The YdhG-like domain-containing protein from bacteria poses a mixed chemical problem. At this site, aromatic and sulfur-containing side chains lie among lysines, an arginine and polar loops, so a binder has to cover nonpolar surface while accommodating charges and hydrogen-bonding groups.

Target sequence: MEAFDDIHARLRAVMLDNAPGQVVGKDEAGDLVVRTAAVDPKTGQPGWFGTVTIKKSYVAYHLMPLYTDAALSESVSPALAKRRQGKTCFNFKAVDEALFGELALLTRRAAGL

Starting minibinder, 63 residues: GNKRKIRKARAVLMEEENGILYYEIEVQYEDEPDEWYMYGYKPFPIYSKKEAEKIVKELEAEQ

This is the structural model for those sequences.
């Protein structure tokens, strides 16, 4: 669990530092939820931008714009794609400085920067 | 990329910080049968149980 706490802290920083226009919905130990500024008309609440969550044996990084933005999705490198689960989620069992750097850029682009 | 073969999928009921219920999709791969991975197949979060169950069936059928 201590290794996942470090991974989570690193990925939390990646998401927060690279999505300045988004709104933190939840920021608890092992569980970050970042929402959009715009309200989702289906729920009356700000939509979801991304999450960083400690799971049983990995940390999940979930970035919602990868579903709707084809160019962004196609920009995911082969190396980062090895960690990709479906379209919008990445899993990590260890700190990987290069992949976290790619996630930072990907997240900034997802946020419109 | 590399497509790992999905053995099972499931919908897990969750609660947002605002009290709204939603579903998370998880998958289990054939080469790692003791682990459930959060899987970003469709827009997240999923509010409909029926839609979540449909996604589970779609993921299992793709194998």
């Amino acid at each position: 669990m201590e290794a996942f706490d470090d991974i989570h802290a690193r990925l939390r920083a990646v998401m927060l530092d690279n999505a300045p226009g988004q709104v933190v919905g939840k920021d608890e130990a092992g569980d970050l939820v970042v929402r959009t500024a715009a309200v989702d008309p289906k729920t009356g609440q700000p939509g979801w931008f991304g999450t960083v969550t400690i799971k049983k044996s990995y940390v999940a990084y979930h970035l919602m714009p990868l579903y709707t933005d084809a160019a962004l999705s196609e920009s995911v490198s082969p190396a980062l794609a090895k960690r990709r689960q479906g379209k919008t989620c990445f899993n990590f069992k260890a700190v990987d400085e290069a992949l976290f750097g790619e996630l930072a850029l990907l997240t900034r682009r997802a946020a419109g920067l | 990329g590399n497509k790992r073969k999905i053995r099972k999928a499931r919908a897990v009921l969750m609660e947002e910080e605002n009290g709204i219920l939603y579903y998370e999709i998880e998958v289990q791969y054939e080469d790692e049968p003791d682990e459930w991975y959060m899987y970003g197949y469709k827009p997240f979060p999923i509010y409909s149980k029926k839609e979540a169950e449909k996604i589970v069936k779609e993921l299992e059928a793709e194998q």

All structures and outcomes here are computed, and none rests on a binding measurement. Each variant is compared with the parent, the best design up to that point.

## Variant 1: Y37D

Y37D ranks worse than the starting design. In a binder loop, Tyr37 lies against target Tyr58, Gln85, Asn91 and Lys93 and hydrogen-bonds to that lysine. With aspartate, the binder cannot be placed reliably. A short carboxylate probably cannot replace the ring's broad surface, even with a lysine nearby.

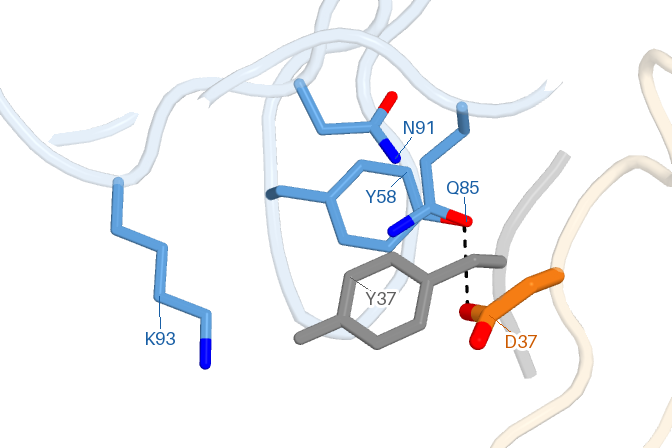
Y37D near target Tyr58, Gln85, Asn91 and Lys93, with the old side chain gray, the new one orange and target residues blue. In every panel, a dashed line is a polar contact in that particular model; only those that persist from model to model count as bonds in the text.

## Variant 2: M38Q

The loop mutation M38Q leaves the ranking essentially unchanged. Like methionine, glutamine touches target Cys89 and makes a backbone hydrogen bond to Tyr58, but it replaces packing against target His62 with a hydrogen bond. Binder Tyr37 also stops packing against target Lys93. The polar gain may offset the lost packing.

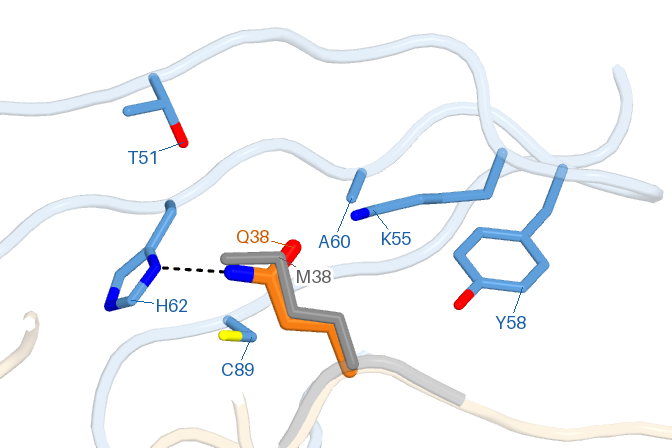
M38Q beside target Tyr58, His62 and Cys89.

## Variant 3: Y22F

Y22F, in the binder's second strand, ranks about level with the parent. Either ring rests against target Trp48, suggesting that the hydroxyl contributes little.

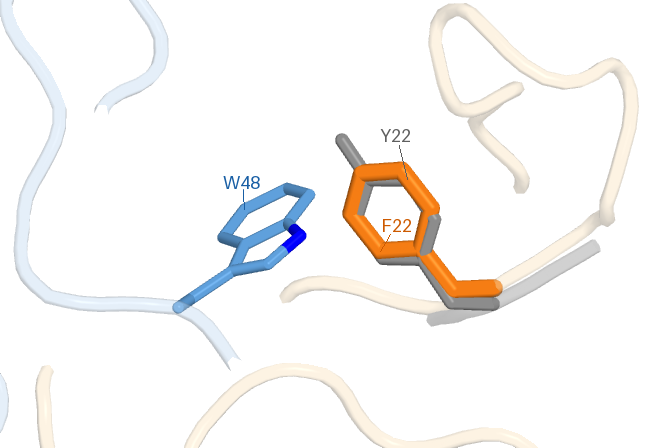
Y22F beside target Trp48.

## Variant 4: Y39F

Y39F is computed to be roughly neutral. Phenylalanine preserves this loop residue's packing against target Gln85 and Gly86, although binder Tyr37 loses its packing against target Lys93. This hydroxyl also appears dispensable.

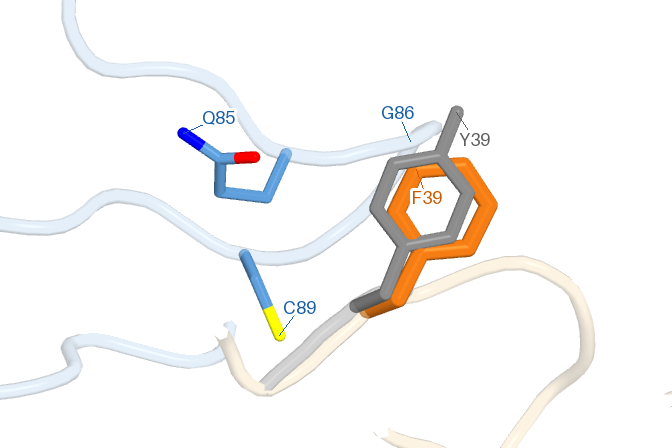
Y39F with target Gln85, Gly86 and Cys89.

## Variant 5: M38E

With M38E, the ranking stays about the same. Glutamate keeps methionine's contacts with target Tyr58, His62 and Cys89, adding a hydrogen bond to His62 and both packing and a salt bridge with Lys55. The cost of stripping water from a carboxylate may cancel these gains. The starting design remains the parent.

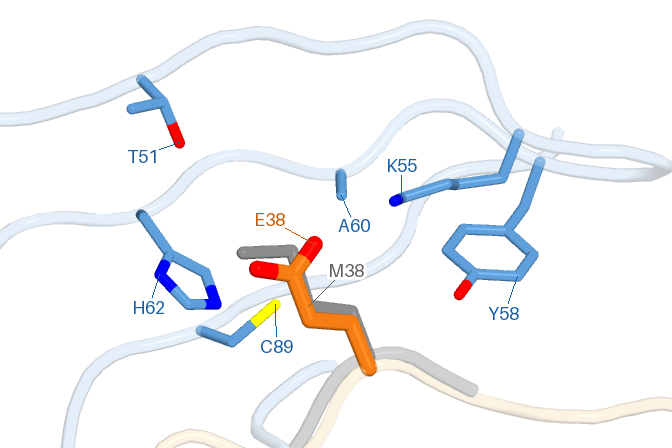
M38E among target Lys55, Tyr58, His62 and Cys89.

## Variant 6: P43Y

P43Y ranks far better and becomes the parent. The loop proline packed against target Tyr67, which the new tyrosine only grazes, while neighboring binder Phe44 gains packing there. Binder Glu16 loses its hydrogen bond to target Trp48, and binder Tyr37 its packing against target Lys93. Removing proline's backbone constraint may let Phe44 settle more fully, which would make the benefit indirect.

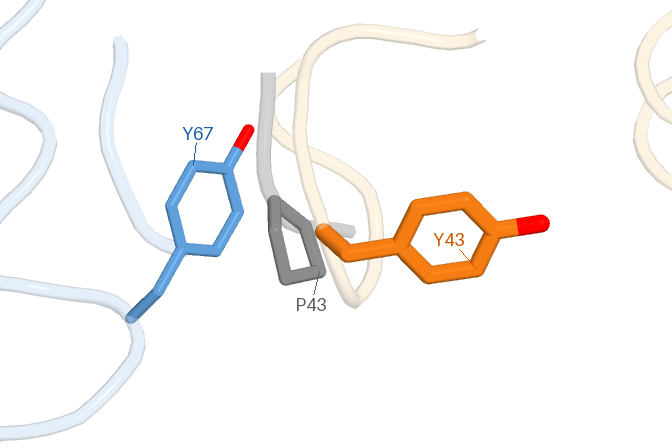
P43Y beside target Tyr67.

## Variant 7: M14K

M14K, in the first strand, is computed to be favorable and is carried forward with P43Y. Methionine hardly reached target Lys55, and lysine puts a like charge near it, which alone would not explain a gain. Elsewhere, binder Glu26 gains a salt bridge to Lys55, while binder Met38 loses packing there. Binder Glu35 trades a salt bridge with target Lys93 for a hydrogen bond to the target's Ser57 backbone. This reorganization may account for the improvement.

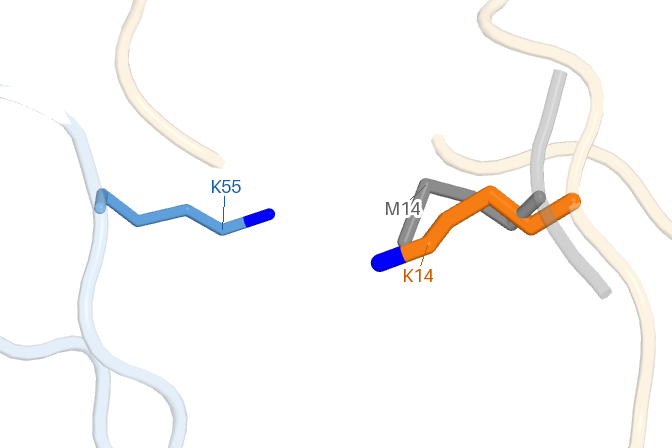
M14K beside target Lys55.

## Variant 8: G40F

G40F ranks far worse. The parent's loop glycine forms backbone-to-backbone hydrogen bonds with target Gln85 and Lys87, whereas the variant yields no dependable model of the complex. Such a close backbone approach probably leaves no room for a ring, or requires glycine's conformational freedom.

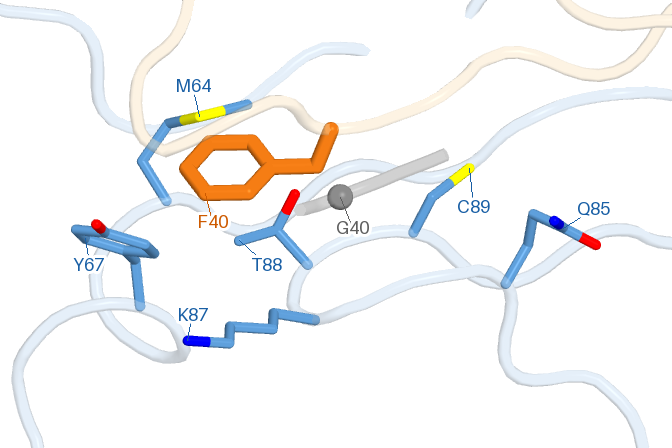
G40F with target Gln85, Lys87 and nearby residues.

## Variant 9: F44P

F44P is computed to be strongly unfavorable. From its loop, binder Phe44 nestles against target Trp48, His62, Met64 and Tyr67, while proline merely brushes target Asp40 and Lys42. New contacts elsewhere, including binder Lys42 against target Tyr67, do not compensate. Proline likely leaves this largely nonpolar patch uncovered and may also distort the loop.

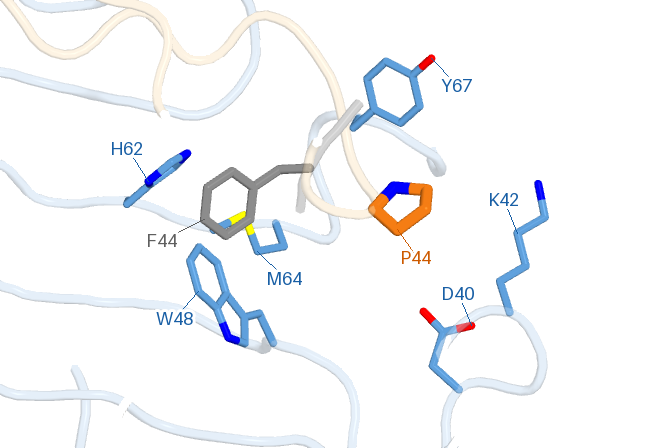
F44P among target Trp48, His62, Met64 and Tyr67.

## Variant 10: Y22W

The Y22W variant ranks far below the parent. Tyrosine lay against target Trp48, but with tryptophan the binding arrangement is uncertain. Since phenylalanine was tolerated, the larger indole is plausibly too bulky for this strand position.

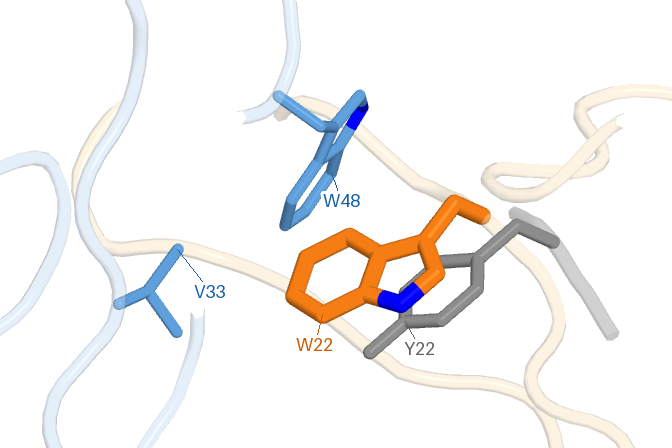
Y22W near target Val33 and Trp48.

## Variant 11: Y39A

Y39A ranks far worse. Alanine removes the ring that covered target Gln85 and Gly86, and no convincing complex emerges. Together with the neutral Y39F, this points to the ring as the useful part.

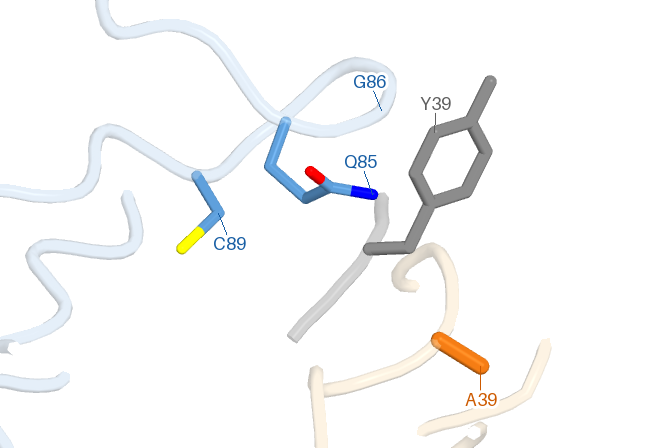
Y39A with target Gln85, Gly86 and Cys89.

## Variant 12: Y39K

Y39K is computed to be highly unfavorable. The binder's placement again becomes unreliable, so new contacts cannot be assigned. A flexible, charged chain is presumably a poor substitute for a flat ring against target Gln85 and Gly86.

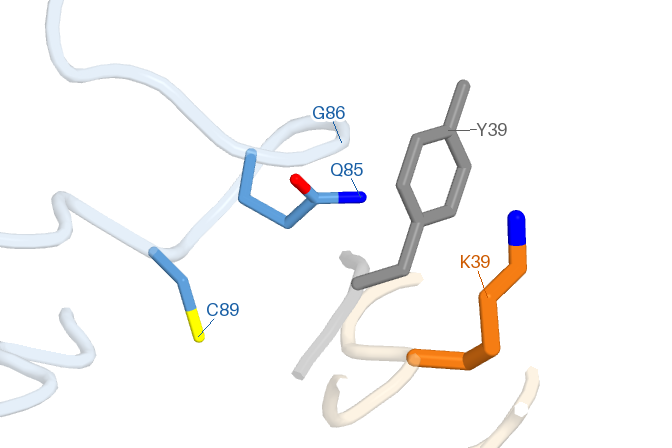
Y39K near target Gln85, Gly86 and Cys89.

## Variant 13: Y29M

Y29M, in the second strand, ranks worse. Tyrosine both packs against and hydrogen-bonds to target Gln85, which methionine scarcely contacts. Among other shifts, the salt bridge to target Lys93 passes from binder Glu32 to Glu35. Losing the hold on Gln85 is the likely cause, although the roles of ring and hydroxyl are not separated.

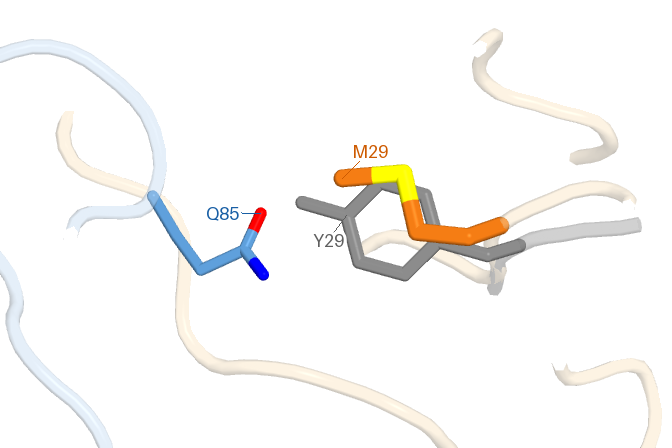
Y29M beside target Gln85.

## Variant 14: Y39N

With Y39N, the design ranks far worse. Packing against target Gln85 and Gly86 gives way to glancing contact with His62 and Gln85. Binder Gly40 loses its backbone hydrogen bond to target Gln85, while binder Met38 gains one and leaves target Cys89. The ring may therefore help keep the binder loop in register.

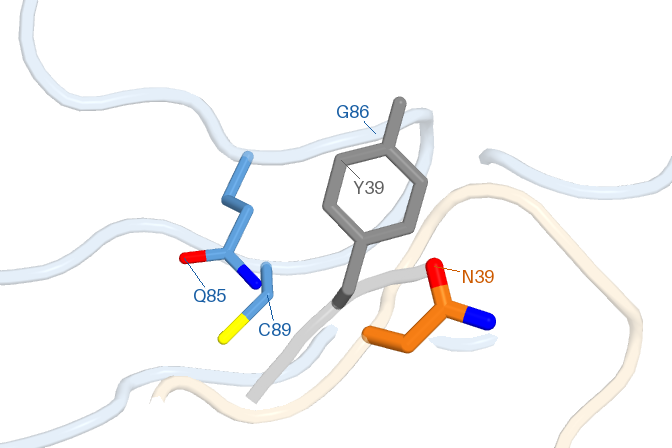
Y39N with target Gln85, Gly86 and Cys89.

## Variant 15: Y39Q

Y39Q is computed to be strongly unfavorable. Though longer than asparagine, glutamine also only skims target His62 and Gln85 in place of the ring's packing. Distant contacts shift too: binder Glu17 and Glu32 lose their salt bridges to target Arg35 and Lys93, respectively, suggesting that the whole binder sits differently.

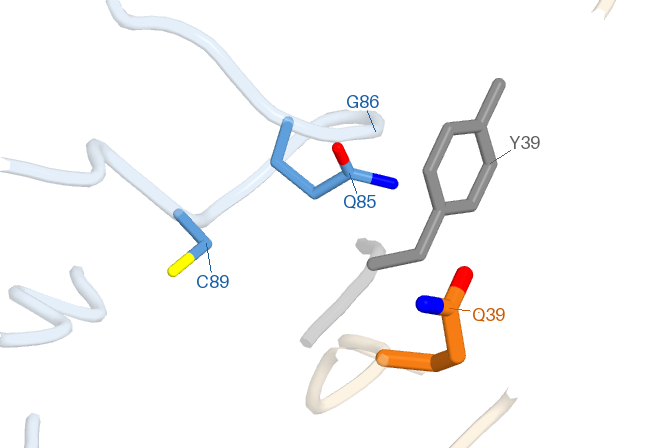
Y39Q near target Gln85, Gly86 and Cys89.

## Variant 16: F44Q

F44Q ranks far worse. Of phenylalanine's packing against target Trp48, His62, Met64 and Tyr67, only a marginal contact with Met64 survives. Binder Tyr43 now lies against Met64 and Tyr67 without rescuing the design. As with proline, the missing hydrophobic ring is the probable reason.

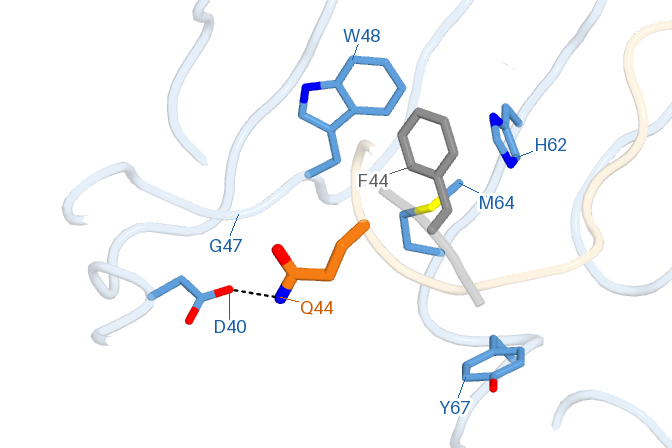
F44Q among target Trp48, His62, Met64 and Tyr67.

## Variant 17: E16D

E16D, in the first strand, ranks better and joins P43Y and M14K in the parent. Both acids form a salt bridge with target Arg35 and rest against Trp48, so the contacts do not explain the gain. The shorter side chain may give up less freedom in making the same interactions.

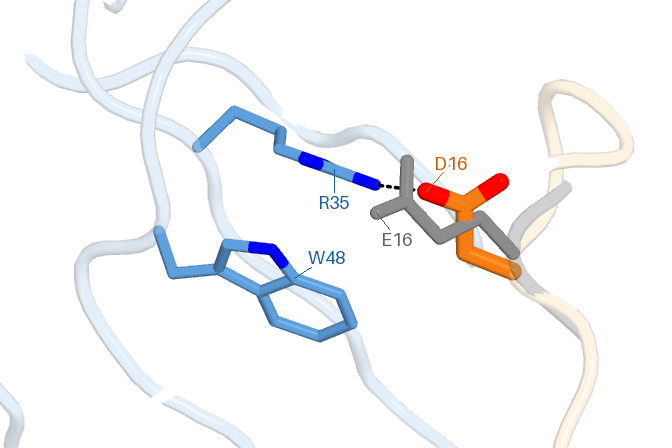
E16D beside target Arg35 and Trp48.

## Variant 18: Y39R

Y39R is computed to be highly unfavorable. Arginine retains tyrosine's packing against target Gly86 but not Gln85, and a new contact between binder Ile20 and target Gln45 does not make up the difference. Even a planar guanidinium group seems unable to replace the aromatic ring.

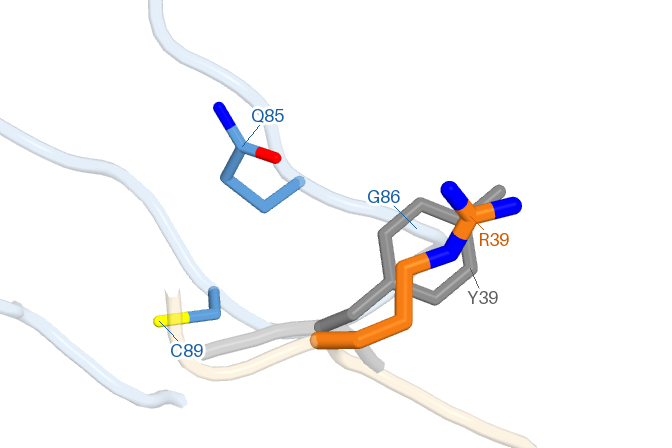
Y39R with target Gln85, Gly86 and Cys89.

## Variant 19: E17Y

E17Y ranks far worse. The loop glutamate lies against target Gly25 and Lys26 and forms a salt bridge with Arg35, whereas the tyrosine variant has no well-defined position on the target. Lost charge pairing, added bulk or both may be responsible.

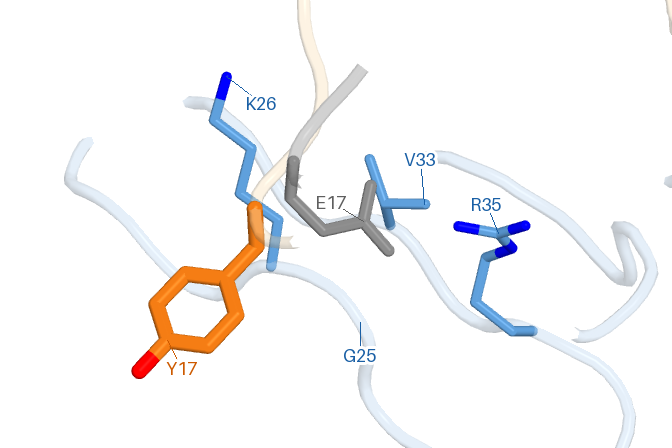
E17Y near target Gly25, Lys26, Val33 and Arg35.

## The resulting design

The best design is variant 17, which carries M14K, E16D and P43Y. It ranks far better than the start, and its interface is predicted with confidence.

Final sequence: GNKRKIRKARAVLKEDENGILYYEIEVQYEDEPDEWYMYGYKYFPIYSKKEAEKIVKELEAEQ

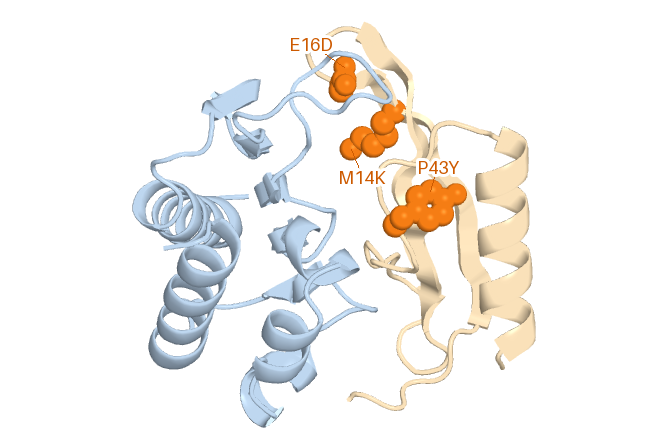
The final complex, with the target pale blue, the binder pale orange and side chains that differ from the start as orange spheres.

## What the target favors

The predictions favor a binder loop that combines aromatic packing with close backbone pairing. Binder Phe44 covers target Trp48, His62, Met64 and Tyr67. Binder Tyr37 and a tyrosine or phenylalanine at 39, joined by Tyr29 from the second strand, gather around target Gln85, while binder Gly40 pairs with the target backbone. Tyrosine is much preferred to proline at binder position 43, apparently for its effect on the loop. Position 38 accepts methionine, glutamine or glutamate, with no gain from extra polar contacts.

Outside this loop, the models favor acids at binder positions 16 and 17 facing target Arg35, with aspartate preferred at 16. Tyrosine or phenylalanine at binder position 22 suits target Trp48, and lysine outranks methionine at 14, perhaps indirectly. The binder changes they disfavor are replacing the rings at 29, 37, 39 or 44 with nonaromatic side chains, adding bulk at 40, and placing tryptophan at 22 or tyrosine at 17.